# Designing a minibinder for a RelE/ParE family toxin

The target is a type II toxin-antitoxin system RelE/ParE family toxin from Flavobacterium.

Target sequence: MIVWESRAKQELQEIYDYIFLNSPQNAENVITELVSTAENISNMPFKHPIEPYFNDENIRFVPKWSYKIIYLIGDIDITILSVFNTSQSSLRISR

Starting binder sequence: SSKPVRQLKEFFEQLKETDPDDPYFEAYALSIAMYIMAQEEEGKLSEEEAEEFLKELEDILKKKGFEVELNEEPSPEEKEQFKELYEEMQ

Computed backbone of the complex, before any changes:
């Protein structure tokens, strides 16, 4: 079962509101894809890498576009802790 | 402390094993950079150690064919988001 922590819910709302200023349709599409990506975590929750910042085998992440979905693996639930935006990152790489 | 050093070596090995075309590669590399900078800020890595690890990260990325631009500090937004989440997890 996927549970959304209040921070992650608030971050989704902020993402929606920001994108909505230019495109209501794109805002809905982005949120739908982020939620779908998060819900798919339950299929194989340990296959995704550990989030190095927290360094805890139960805290992992899934990337989607410029976002990182950070989650906690509990006994019966997977909790979405944050939808973190990386678009203004201190590290930039390109090919 | 030896814990950040050991953890960074494990993170670097995982990064090297990740397909550079996989979206996880860039996201993982970014998290490693943020970890190094946080450990330096907390005094768990010296300025010299952090610089050496950031250079190692850059070398791994360049060997995978990337052009690398690394700023010395996280953006204020980046830093605040991770700090708040970290404090909630404590």

All structures and binding outcomes here are computed predictions, with nothing measured in the laboratory.

## Q81Y and Y86K

The starting design, our first parent, has no reliable pose, so no contacts can be assigned to its fourth-helix residues Q81 and Y86. What happens with Q81Y and Y86K?

Result: Predicted affinity increases, and this mutant becomes the parent. Binder Y81 hydrogen-bonds to target E11 and S82 and packs against E11 and F84, while binder K86 rests on target F54. Tyrosine's ring and hydroxyl plausibly suit this mixed polar and nonpolar patch, though either substitution could be responsible.

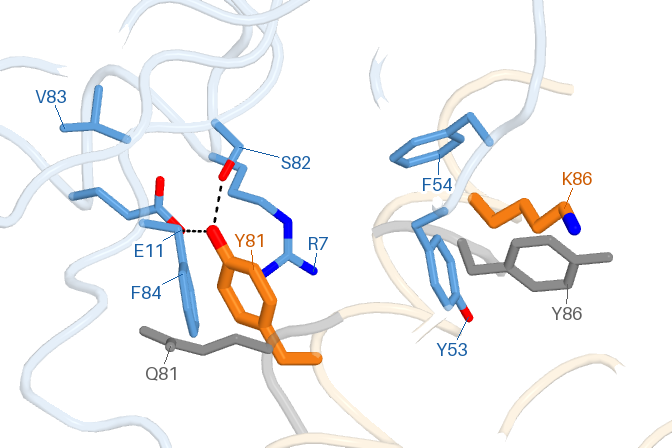
Q81Y and Y86K near target E11, F54, S82 and F84, with old side chains gray, new ones orange and target residues blue. The close-ups each come from a single predicted structure, whose polar contacts are dashed; the text goes by what most predictions agree on, which may be fewer bonds.

## Y28M and E67R

Binder Y28, in the second helix, lies against target P49, P52 and F61. Binder E67, in a strand, shares a backbone hydrogen bond with target S94. How do Y28M and E67R fare?

Result: The mutant is less likely to bind, by the model, and the parent stays. No convincing pose emerges. Lost ring packing or the charge reversal could be the cause, but we cannot tell which.

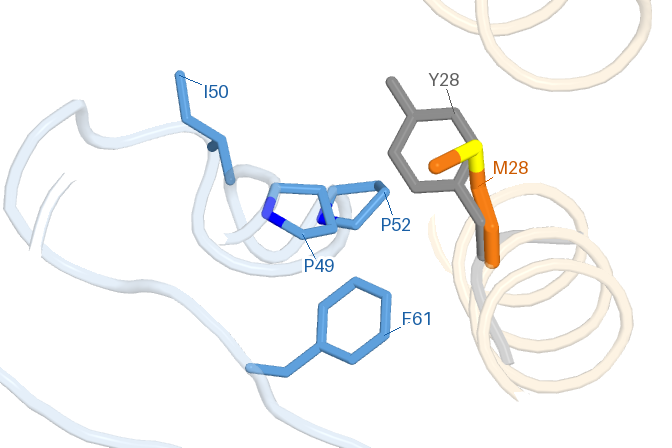
Y28M beside target P49, P52 and F61.

## P74E

Binder P74, at the start of the fourth helix, only grazes target S90. Does P74E matter?

Result: The modelled interaction gets stronger, giving a new parent. E74 has no lasting target contact. Elsewhere, binder Q7, E26 and A33 gain contacts with target N55, I93 and L91, respectively, while binder M34, Y35 and E69 lose contacts. Removing proline may let the backbone settle differently, an indirect effect.

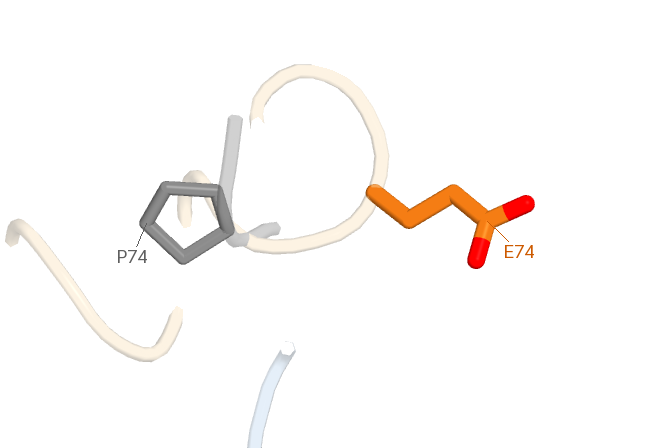
P74E, with the old binder laid onto the new pose and no target residue close enough to draw.

## Q7N, D19P, N71D and S75A

In the binder's first helix, Q7 hydrogen-bonds to and packs against target N55. Binder loop residue D19 has no steady partner, while loop residue N71 and fourth-helix S75 brush target S90. What follows from Q7N, D19P, N71D and S75A?

Result: This mutant is predicted to bind better, and all four substitutions carry forward. Binder A75 meets target L91, a reasonable match for a methyl group, while N7, P19 and D71 hold no steady contacts. Binder A27 and E74 gain backbone hydrogen bonds to target K68 and S90, but binder D21 loses its salt bridge to target R95. No single substitution can take the credit.

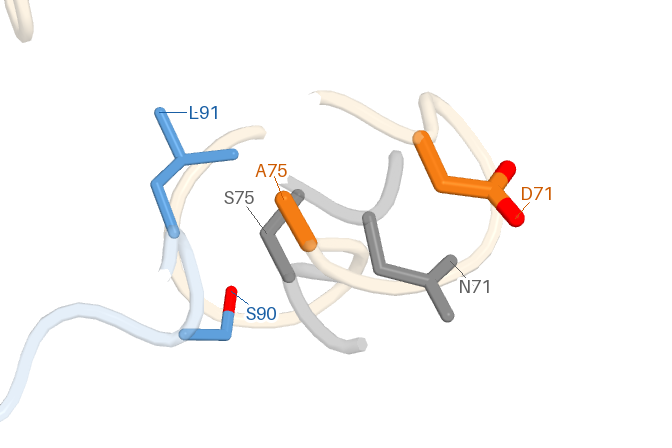
S75A and N71D near target S90 and L91.

## Y28I, I32M, Y35L and V68Q

Along the binder's second helix, Y28 covers target P49, P52 and F61, I32 meets P52, and Y35 meets P52 and Y53. Binder strand residue V68 skims target R92 and I93. Where do Y28I, I32M, Y35L and V68Q take us?

Result: Predicted affinity decreases, so the parent stands. Binder I28 keeps only target F61, and L35 scarcely reaches its predecessor's partners. Binder M32 retains target P52, and Q68 packs against target I93. Thinner coverage around the target's prolines may contribute.

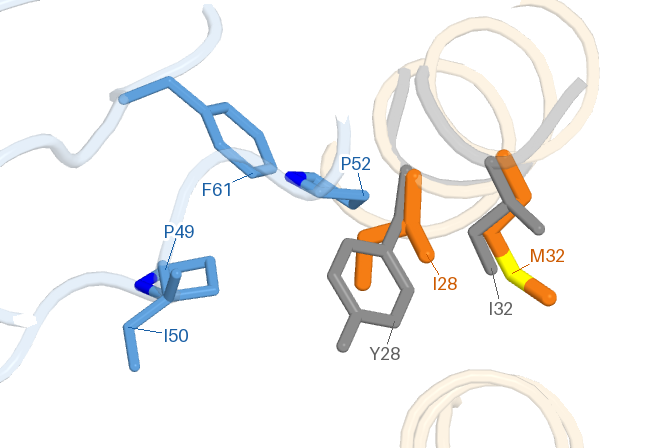
Y28I and I32M beside target P49, P52 and F61.

## P23E

Binder P23, in the loop before the second helix, sits against target P63. What does P23E do?

Result: By the model, the mutant is more likely to bind, and it becomes the parent. Binder E23 also sits against target P63, so the contacts do not explain the gain.

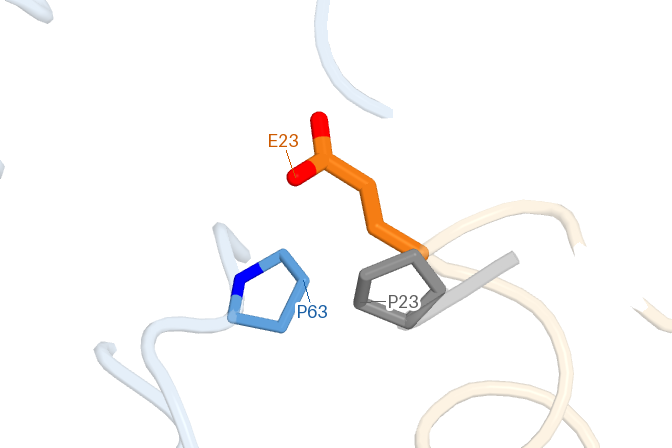
P23E beside target P63.

## A75T and K86I

In the binder's fourth helix, A75 touches target L91, and K86 lies across target Y53 and F54. How do the branched side chains of A75T and K86I compare?

Result: The modelled interaction gets much weaker, and neither is kept. Binder T75 leaves target L91 and just grazes Q88, while binder I86 keeps only target F54. Isoleucine may lack lysine's reach, or threonine may fit less well than alanine.

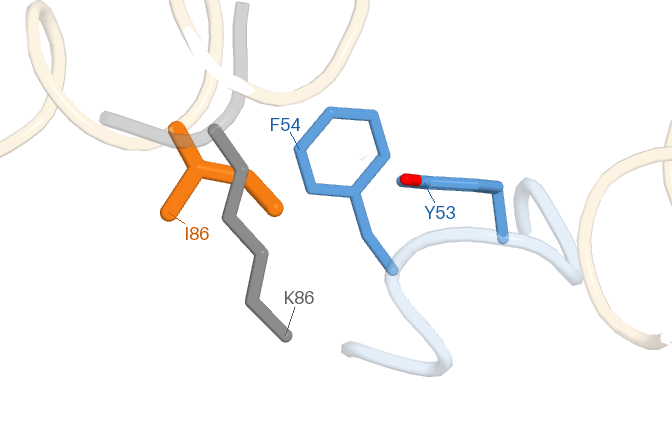
K86I beside target Y53 and F54.

## Y81W and F82Y

Binder Y81 hydrogen-bonds to target E11 and S82 and packs against E11 and F84. Its neighbor F82 lies against target Y53 and F84. What comes of exchanging aromatics through Y81W and F82Y?

Result: The mutant is predicted to bind far worse, leaving the parent in place. Binder W81 retains target F84 but loses the hydrogen bonds. Binder Y82 keeps its packing and adds a hydrogen bond to target K68. Removing one hydroxyl could be costly, but so could burying the other.

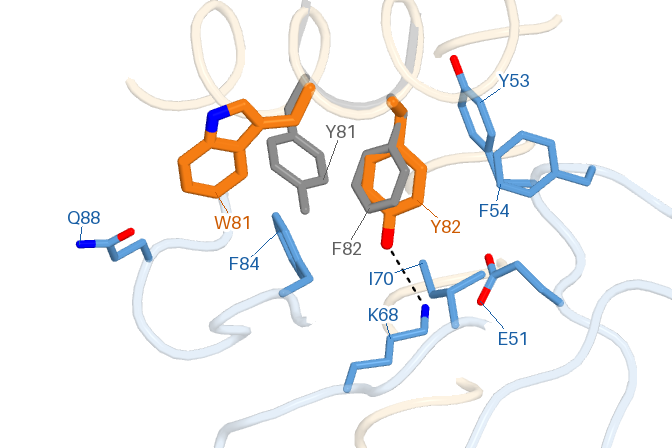
Y81W and F82Y near target Y53, K68, I70 and F84.

## A27Y and Y28L

In the second helix, binder A27 touches target F61 and K68, with a backbone hydrogen bond to K68. Binder Y28 covers target P49, P52 and F61. What if A27Y and Y28L move the tyrosine one position earlier?

Result: Predicted affinity increases, and both substitutions enter the parent. Binder Y27 spreads over target F61, P63, K68 and T86 and hydrogen-bonds to the backbone of W65. Binder L28 gives up target P49 but holds P52 and F61. The ring probably fills space that alanine left empty, although the pair is only assessed together.

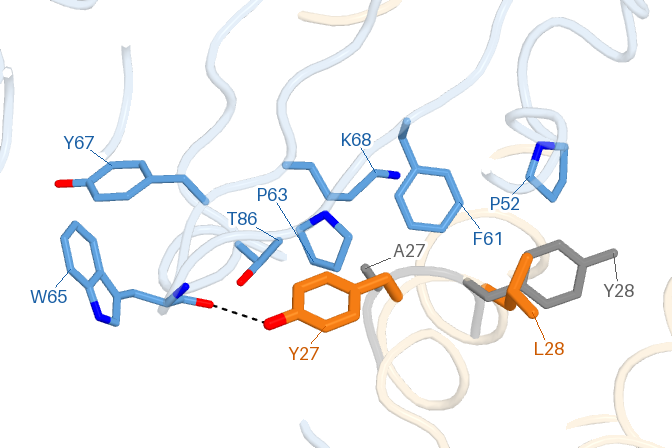
A27Y and Y28L among target P52, F61, P63, W65, K68 and T86.

## L30E and F82Y

Binder L30, in the second helix, nestles against target T86, S89, L91 and I93. Binder F82 contacts target Y53, I70 and F84. How does the interface take the added polarity of L30E and F82Y?

Result: The mutant is far less likely to bind, by the model, and is set aside. Binder E30 trades its packing for a salt bridge with target K68. Binder Y82 hydrogen-bonds to the same lysine but loses target I70. These polar bonds apparently fail to repay the lost nonpolar contact.

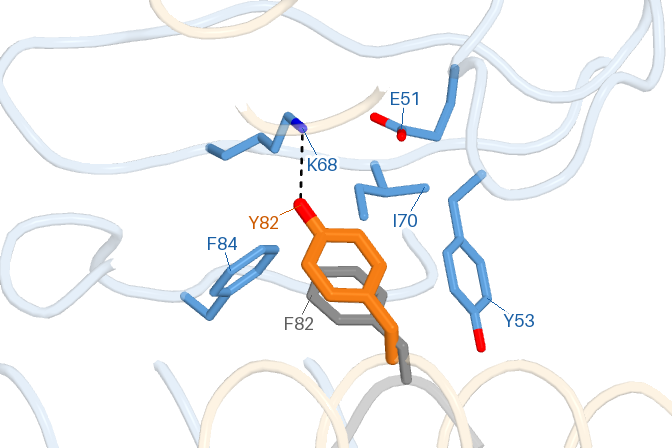
F82Y near target Y53, K68, I70 and F84.

## Y27R, L30M, G65A and E67Q

Binder Y27 fills the patch around target F61 and P63, and L30 the patch around L91 and I93. Binder loop residue G65 brushes target S94 and R95, and E67 pairs its backbone with S94. What do Y27R, L30M, G65A and E67Q bring?

Result: Predicted affinity decreases sharply, and the parent remains. The model cannot place this mutant reliably. Arginine near target K68 might be repelled, but the cause is unresolved.

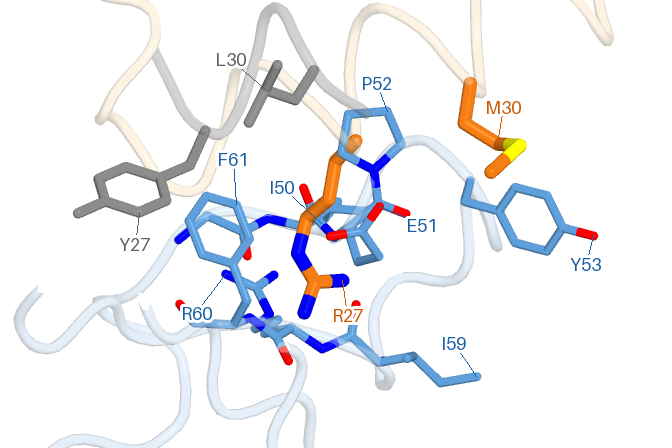
L30M and Y27R, with the mutant laid onto the parent's pose, shown with target P49, P52, Y53 and F61.

## F11M and Y27M

Binder F11, in the first helix, rests on target P52 and N55. Binder Y27 packs against target F61, P63, K68 and T86 and hydrogen-bonds to W65's backbone. What happens when F11M and Y27M replace both rings?

Result: The modelled interaction gets weaker, so we keep the parent. Both methionines preserve the packing partners, and binder M27 adds target S66, but the bond to W65 disappears. That bond, or the rigidity of the rings, may matter.

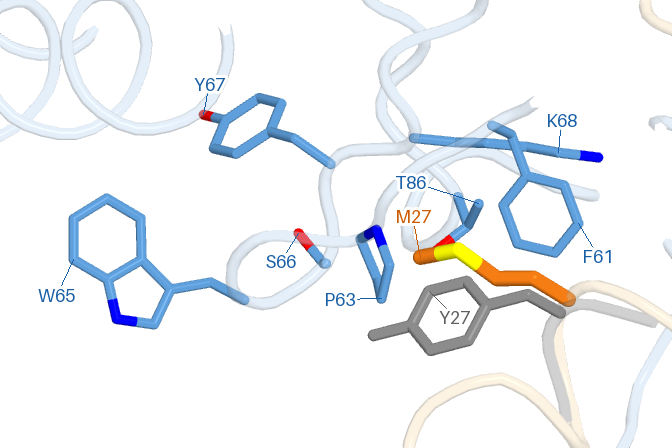
Y27M among target F61, P63, W65, S66, K68 and T86.

## P20S, E69D, E74D and A75V

Binder loop residue P20 and strand residue E69 make backbone hydrogen bonds to target R95 and R92, respectively. Binder E74 packs against target S90, which A75 now lightly touches. What is the effect of P20S, E69D, E74D and A75V?

Result: This mutant is predicted to bind much worse and is dropped. Binder S20 and D69 keep the backbone bonds, D74 makes one to target S90, and V75 contacts target S90 and L91. However, binder L70 loses its packing on S90, and D71 its backbone bond there. The strand's end may be disturbed, though this only partly explains so large a loss.

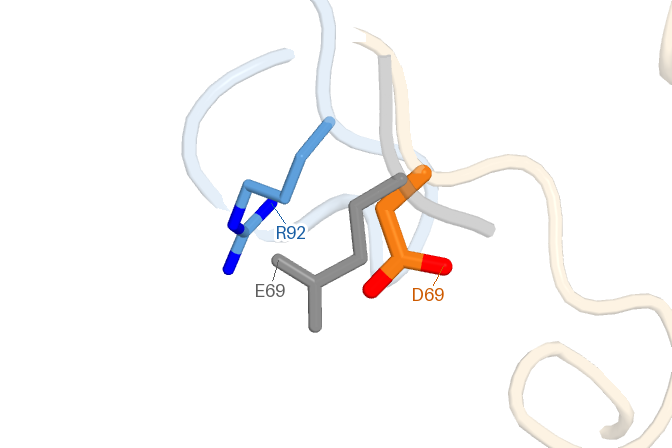
E69D beside target R92.

## F82Y

Binder F82 sits among target Y53, I70 and F84. What does F82Y, a single added hydroxyl, do alone?

Result: Predicted affinity decreases steeply, and the parent keeps phenylalanine. Binder Y82 hydrogen-bonds to target K68 and retains Y53 but loses I70 and F84. The pocket seems to accommodate the hydroxyl poorly, which could account for much of the loss in the earlier F82Y mutants.

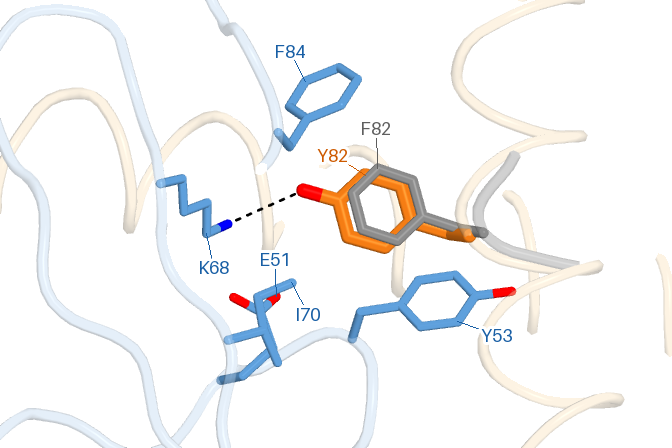
F82Y among target Y53, K68, I70 and F84.

## F82Y and E87K

Binder F82 again starts against target Y53, I70 and F84, while E87, further along the helix, has no steady target partner. How does F82Y fare alongside E87K?

Result: By the model, binding is much less likely than for the parent, which stays. Binder Y82 again bonds to target K68 and loses I70 and F84, and K87 finds no partner. The tyrosine is probably enough to explain this.

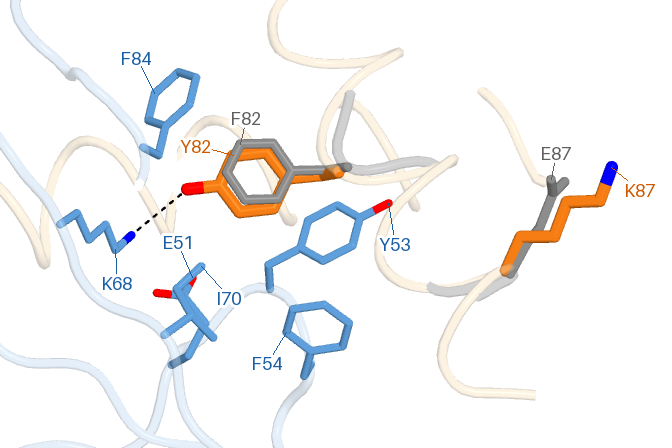
F82Y and E87K, shown with target Y53, F54, K68, I70 and F84.

## Y24E, Y27A, L30N and D71G

Binder Y24, in the second helix, hydrogen-bonds to target H48 and covers P49, F61 and P63. Binder Y27 also covers target F61 and P63, and L30 meets L91 and I93. Binder D71 now has a backbone bond to target S90 and a salt bridge to R92. What about Y24E, Y27A, L30N and D71G?

Result: The modelled interaction gets far weaker, and the parent is retained. No dependable pose remains, plausibly because so much packing is removed at once.

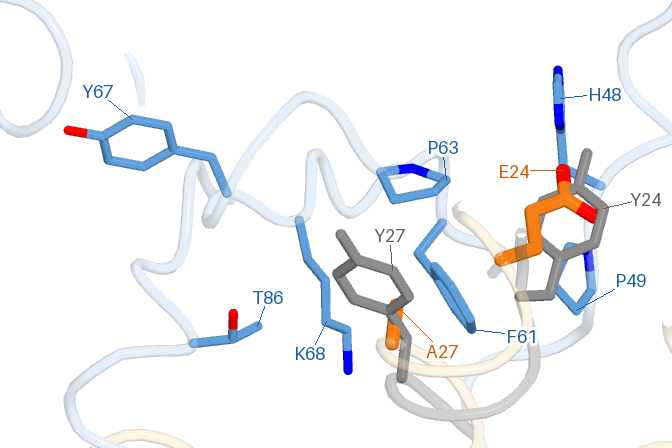
Y24E and Y27A near target H48, P49, F61, P63 and K68.

## What the predictions favor

The best design is the A27Y and Y28L mutant, which carries all earlier accepted substitutions. It is predicted to bind far better than the start, with a confidently modelled interface.

Final binder sequence: SSKPVRNLKEFFEQLKETPPDDEYFEYLALSIAMYIMAQEEEGKLSEEEAEEFLKELEDILKKKGFEVELDEEEAPEEKEYFKELKEEMQ

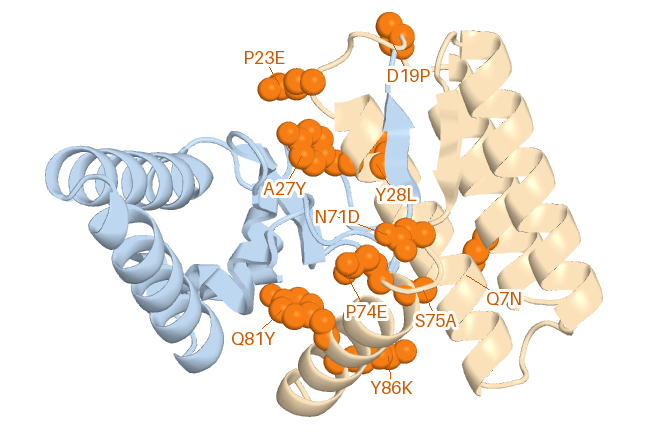
The final complex, with the target pale blue, the binder pale orange and side chains that differ from the start as orange spheres.

On the binder's second helix, the predictions favor tyrosines at 24 and 27 over target F61 and P63, where their hydroxyls can also find partners. Leucine suits 28, against target P52 and F61, and 30, against L91 and I93. Binder F11 and I32 add cover on target P52, and Y35 on Y53.

On the fourth helix, they favor tyrosine at 81 for target E11 and S82, phenylalanine at 82 among target Y53, I70 and F84, and lysine at 86 over target F54. Binder L85 and M89 extend this packing, and E84 and E88 pair with target R7. Binder E67, E69 and D71 bond through their backbones to target S94, R92 and S90. Glutamate is preferred to proline at binder 23 and 74, for reasons the contacts leave unclear.

The clearest thing to avoid is tyrosine at binder 82. Polar residues at 30, loss of the ring at 27 and branched residues at 75 are also suspect, though only seen alongside other substitutions. In these predictions, a new hydrogen bond or salt bridge is a poor trade for well-fitted nonpolar packing.